The target was a DUF5348 domain-containing protein from Eubacteriales.

Target sequence: MESDQVFEDYNMYNYGDVIRLETDWYEKNGFPFKRGSCYKVKYQYFDWVITDRGSFSIEDVKKV

Starting minibinder sequence: PSLEELKALANKMISDVLKVIAKSPDEENIARLGEEYGDKMSLETAKRVAKVFHETVKNATSLSEEQKIYAYNFMIMLLKRASKLAQ

Predicted starting complex, target first:
């Protein structure tokens, strides 16, 4: 059994991962990012996921 | 703030975003700029200026799609920061 599960939780998203936006907060605030849309990850910066279309809080997305 | 003041602020914020990405198109610098603005205003003011900001960005024929994406990232950080401080 591997002991590195903490590292995987800490670094949740990597280049090329696909994420889905799980909240309507962005569209409610006027942004063109709809709940359920998917984005390709460029990298994670602290609690932000950077994509080619926009940046989202890590709490607002899930890996597909 | 009055509508005139909100329009002036939105235009200043767009100008600041453009200056940041012209110097270095770095998401960290955009996020920092958003936090700096979010620190200076109430959540209510942030939501009001965000509406004016969205209209200004939507109607700005001089902004590229990439510039609009940075502007959106800036406003996302501003609103998230102001919301966090309001709690």

All structures and outcomes described here were computed rather than measured, so they are plausible but untested predictions.

The first design carried M75->V, and the modelled interaction became far weaker than in the starting binder. M75, in the binder's fourth helix, had rested against target F31; with valine, the binder could not be placed reliably on the target. The shorter, branched side chain may have failed to reach the ring.

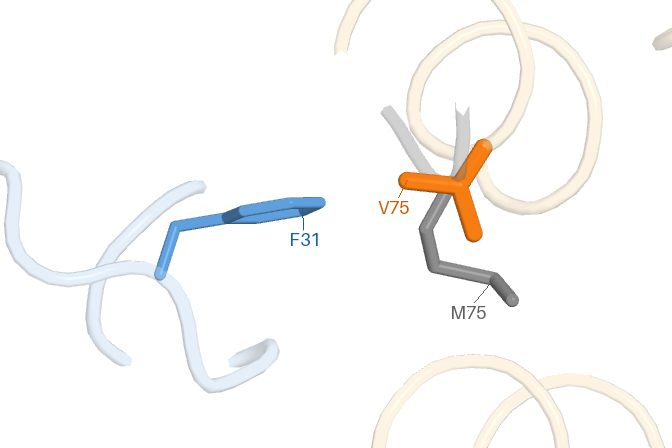
M75->V beside target F31, with the old side chain in gray, the new one in orange and the target in blue. These views use one predicted model apiece and draw its polar contacts as dashes; the description keeps to bonds found in a majority of the models.

M77->V, in the same helix, left predicted binding essentially unchanged. Valine touched target W48 as methionine had, suggesting that a smaller hydrophobic group sufficed here. Binder E27 gained a salt bridge to target K42 and binder K80 met target W48, but the starting sequence remained the running best.

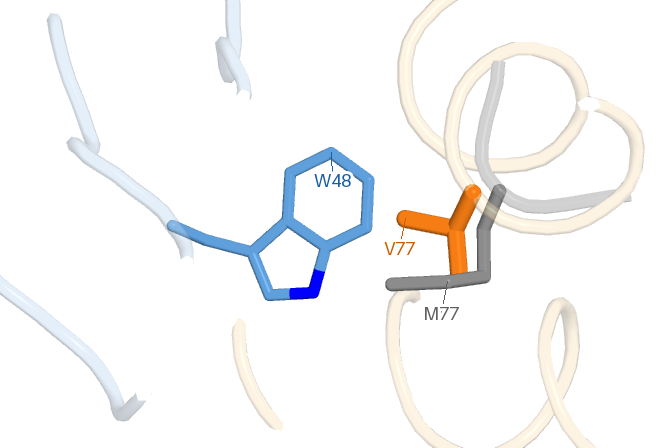
M77->V next to target W48.

Y72->I was predicted to impair binding severely. The tyrosine, also in helix 4, had lain across the target loop residues F31, P32 and F33, whereas the variant had no dependable binding position. Isoleucine branches close to the backbone and may have fitted that surface poorly.

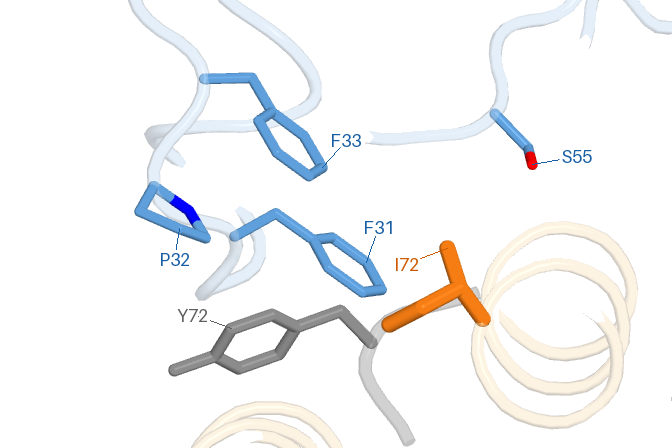
Y72->I with target F31, P32, F33 and S55.

With I76->M, the modelled interface deteriorated sharply. Binder I76 had sat among the target aromatics Y26, F31, F33 and W48, and no convincing complex emerged with methionine. Both side chains are hydrophobic, so the cluster probably favored isoleucine's compact shape over a longer, more flexible chain.

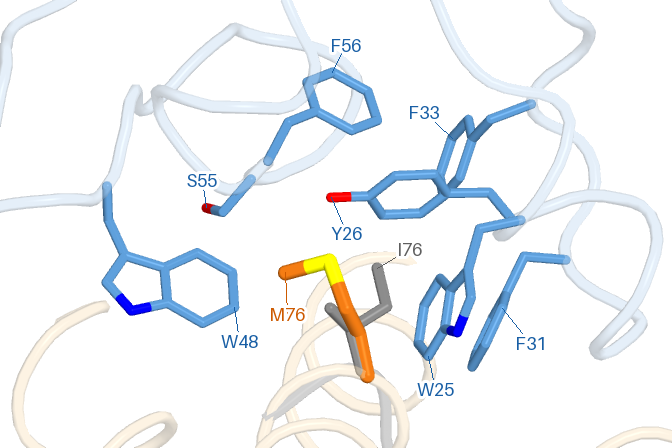
I76->M, overlaid on the earlier design's pose, among target W25, Y26, F31, F33 and W48.

M75->Y was expected to reduce affinity greatly. The binder's placement became uncertain, leaving no clear counterpart to the contact between methionine and target F31. Since both valine and tyrosine had fared badly, this position seemed to need reach without the bulk of a rigid ring.

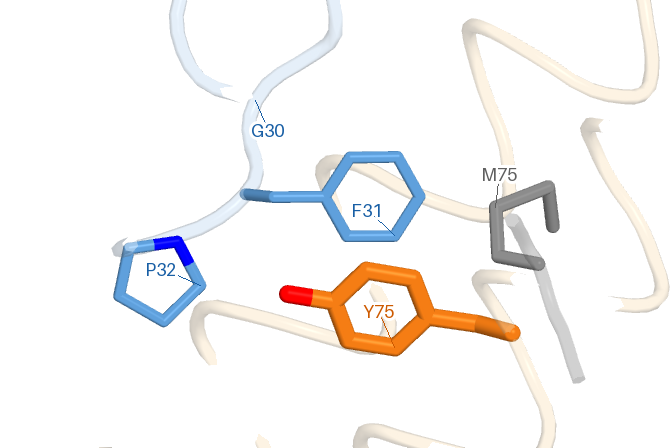
M75->Y near target G30, F31 and P32.

The next design, Y72->F, made the modelled interaction much weaker. Although only a hydroxyl was removed, the bound arrangement was no longer well defined. The tyrosine had shown only packing against target F31, P32 and F33, which phenylalanine could in principle retain, so the contacts did not explain the loss.

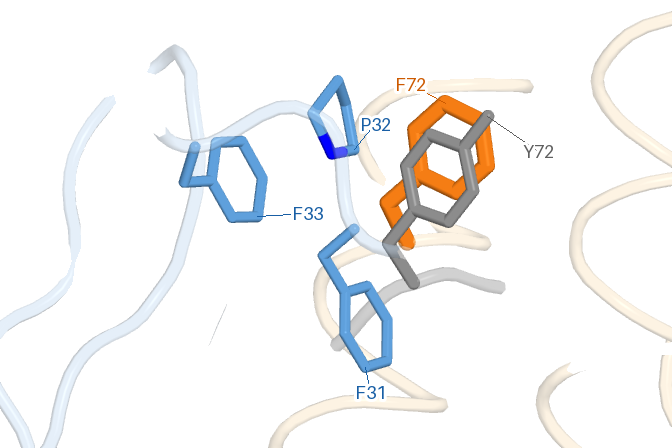
Y72->F alongside target F31, P32 and F33.

L79->P caused a large deterioration of the modelled interface. Leucine had reached from helix 4 to target W25, N29 and F31, and the proline variant could not be positioned with confidence. Proline lacks the backbone NH needed for helical hydrogen bonding, so it probably distorted the helix as well as removing hydrophobic surface.

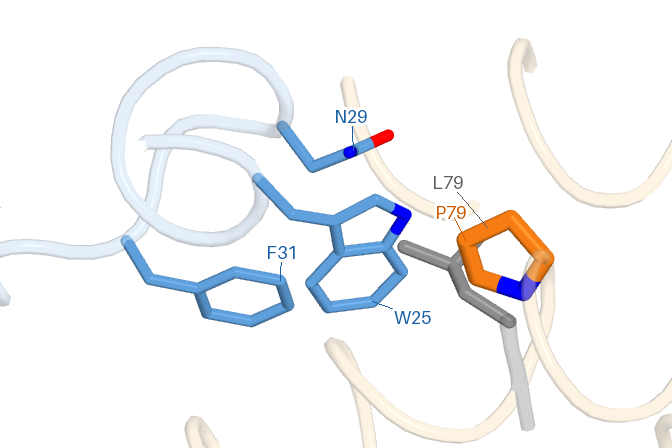
L79->P, superimposed on the earlier design's pose, with target W25, N29 and F31.

K80->H was predicted to impair binding heavily. The binder's lysine had leaned on target W25 and formed a salt bridge with target D60; histidine gave no trustworthy complex. Being shorter and mostly uncharged at neutral pH, it was presumably unable to fill both roles.

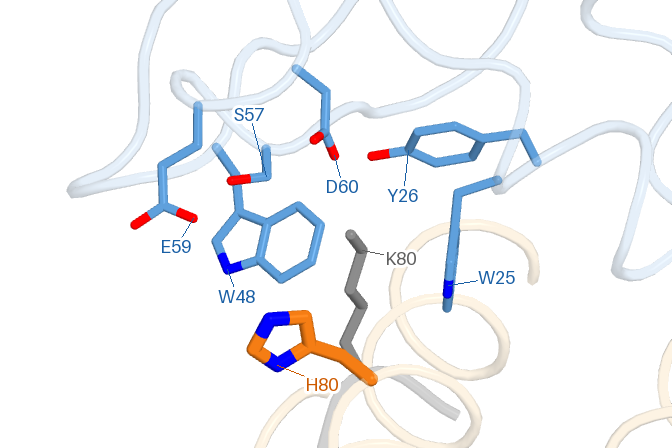
K80->H amid target W25, Y26, W48 and D60.

With S83->E, the modelled interface improved. Serine, near the end of helix 4, had made no consistent contact with the target, but glutamate lay against target W25 and hydrogen-bonded to it. Its extra length probably brought an acceptor within reach of the indole NH. This design became the running best, and E83 was carried forward.

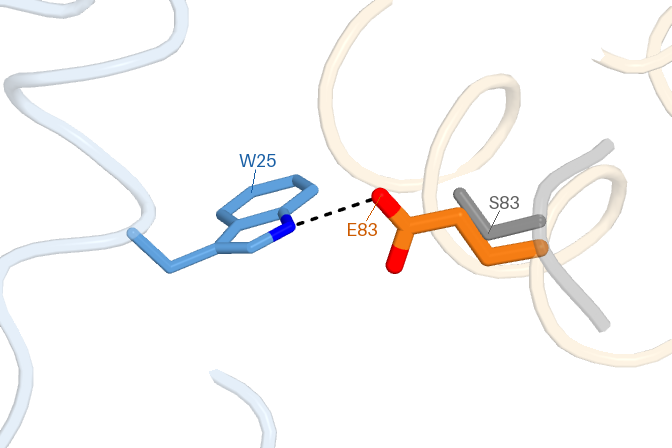
S83->E beside target W25.

On that background, L79->F made the modelled interaction far weaker. Where leucine had fitted against target W25, N29 and F31, phenylalanine left the binding mode unresolved. Its broad ring may have crowded the site, suggesting that side-chain fit mattered here in addition to an intact helix.

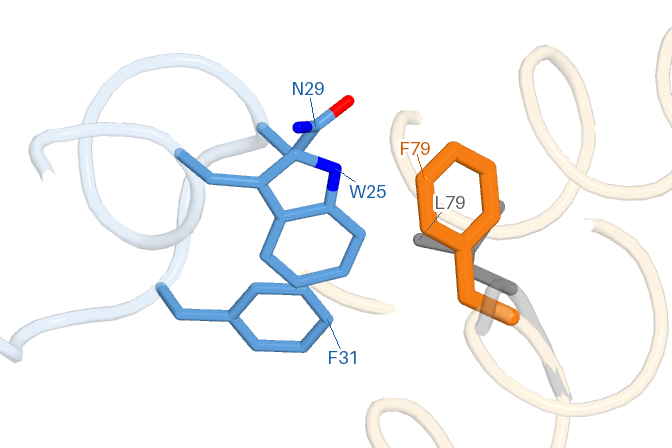
L79->F with target W25, N29 and F31.

N73->Y was expected to reduce affinity steeply. Asparagine, in helix 4, had touched target G54 and S55 and hydrogen-bonded to both the backbone and the side chain of S55. Tyrosine still touched S55 but made neither bond, probably because it was too long to position a polar group against that strand.

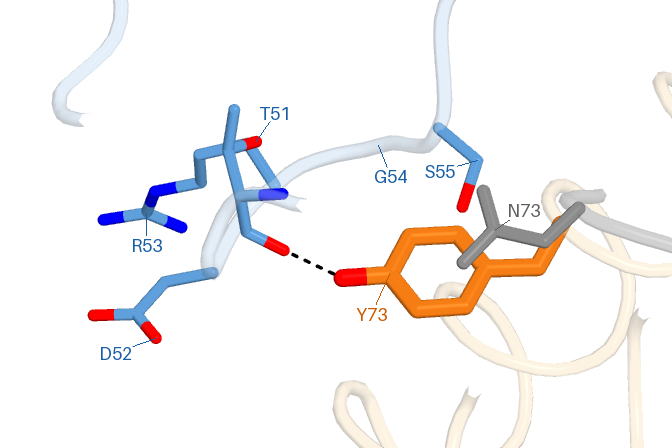
N73->Y along target T51, D52, R53, G54 and S55.

A31->L, in the binder's second helix, was predicted to improve binding. Alanine had only grazed target Y45, whereas leucine settled against both Y45 and W48, and binder R32 gained a hydrogen bond to Y45. The larger hydrophobic side chain probably filled spare room beside these rings. L31 joined E83 in the running best.

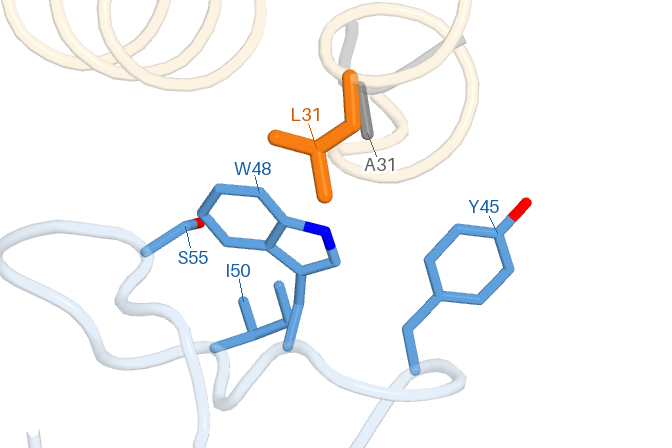
A31->L among target Y45, W48, I50 and S55.

E28->W, also in helix 2, left the modelled interaction about as strong as before. Tryptophan, like glutamate, contacted target Y43 and Y45, with a backbone hydrogen bond to Y43 replacing the earlier bond. Binder E27 gained contacts with Y43 and binder L31 with target S55, but binder L31 and R32 both lost theirs with Y45. These shifts may have offset one another, and E28 was retained.

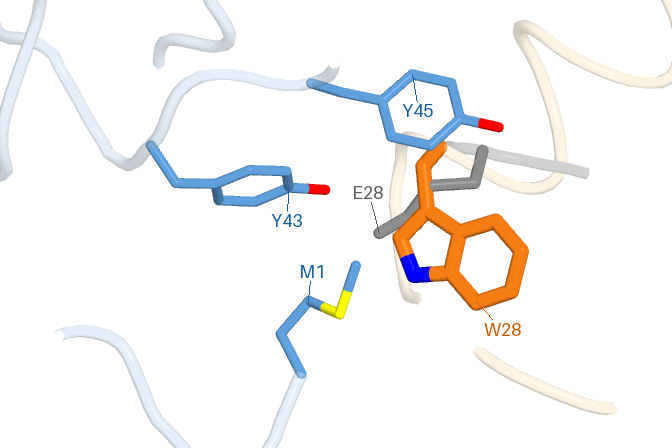
E28->W near target M1, Y43 and Y45.

The modelled interface deteriorated drastically with K80->E. In the running best, lysine had lain against target W25 and W48 while pairing with D60; after the charge reversal, no reliable arrangement was found. Glutamate would probably repel D60, and together with the histidine result this pointed to a need for a long, positively charged side chain.

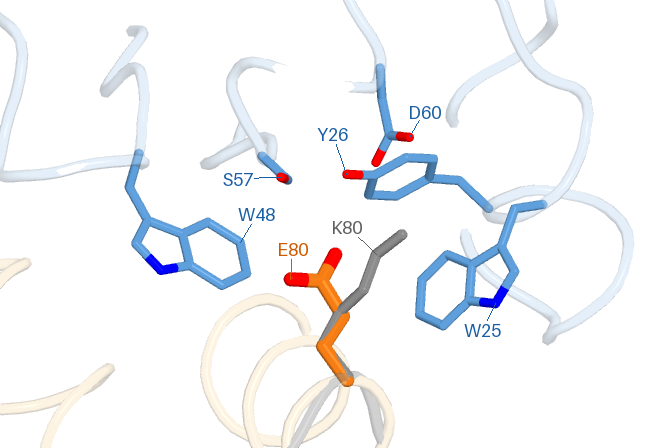
K80->E, placed on the earlier design's pose, with target W25, Y26, W48, S57 and D60.

Y72->L made little difference to expected affinity, and tyrosine was kept. Leucine preserved the contacts with target F31 and P32 that tyrosine made in the running best, so a ring was apparently dispensable here. Its shape may have suited the loop better than isoleucine or phenylalanine. However, those were tested before the binder had L31 and E83, which may have made it more tolerant.

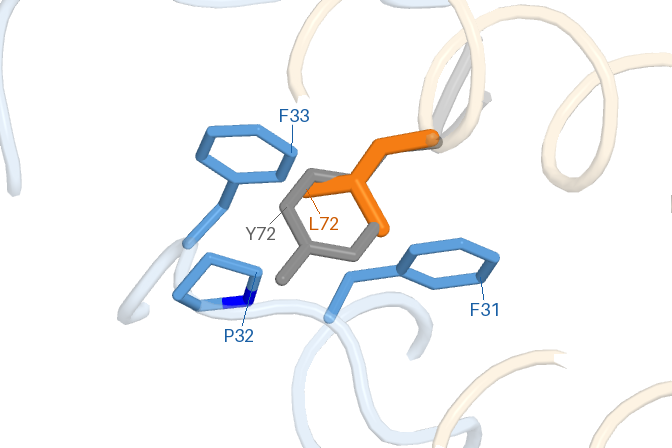
Y72->L against target F31, P32 and F33.

N73->D strengthened the modelled interaction, and the design became the running best. Aspartate kept the hydrogen bonds to the backbone and side chain of target S55, though the packing with G54 and S55 was lost. No new contact accounted for the gain; a charged acceptor of similar size may simply have formed stronger hydrogen bonds.

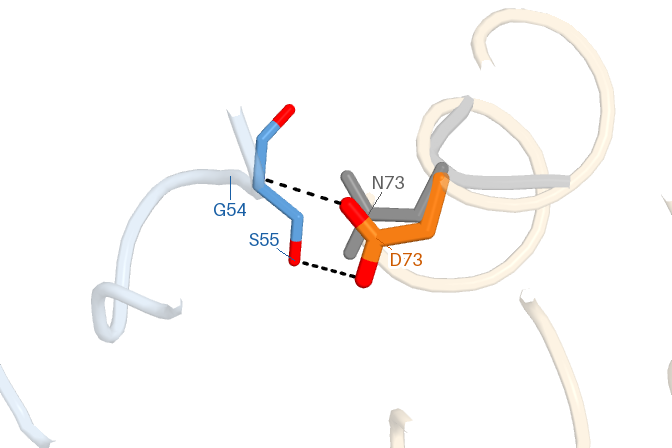
N73->D beside target G54 and S55.

The best design overall combined A31->L + N73->D + S83->E. Its interface was modelled with confidence, and its predicted binding was far stronger than that of the starting binder.

Final sequence: PSLEELKALANKMISDVLKVIAKSPDEENILRLGEEYGDKMSLETAKRVAKVFHETVKNATSLSEEQKIYAYDFMIMLLKRAEKLAQ

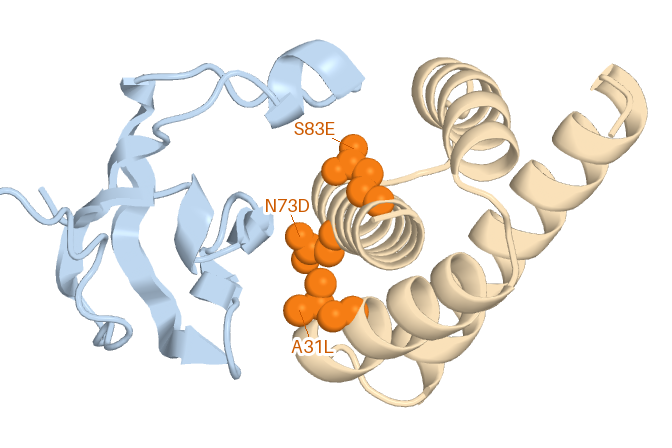
The final complex, with the target in pale blue, the binder in pale orange and the substituted side chains L31, D73 and E83 as orange spheres.

The predictions favored a binder whose fourth helix closely matched the target's aromatic surface. That meant isoleucine at binder position 76 within the aromatic cluster, methionine at 75 against target F31, and leucine at 79 against target W25, N29 and F31. Binder position 72 covered the target loop around P32 with tyrosine, or with leucine in the one background tested, while position 77 accepted methionine or valine. In helix 2, leucine at 31 extended the hydrophobic contact across target Y45 and W48, and position 28 tolerated glutamate or tryptophan.

Around this core, the predictions favored a short hydrogen-bond acceptor at binder position 73, preferably aspartate, for target S55, along with lysine at 80 for target D60 and glutamate at 83 for target W25. They argued against proline at 79, a bulky ring at 73, 75 or 79, and loss of the positive charge at 80. Even seemingly conservative substitutions, such as I76->M and Y72->F, carried large predicted costs.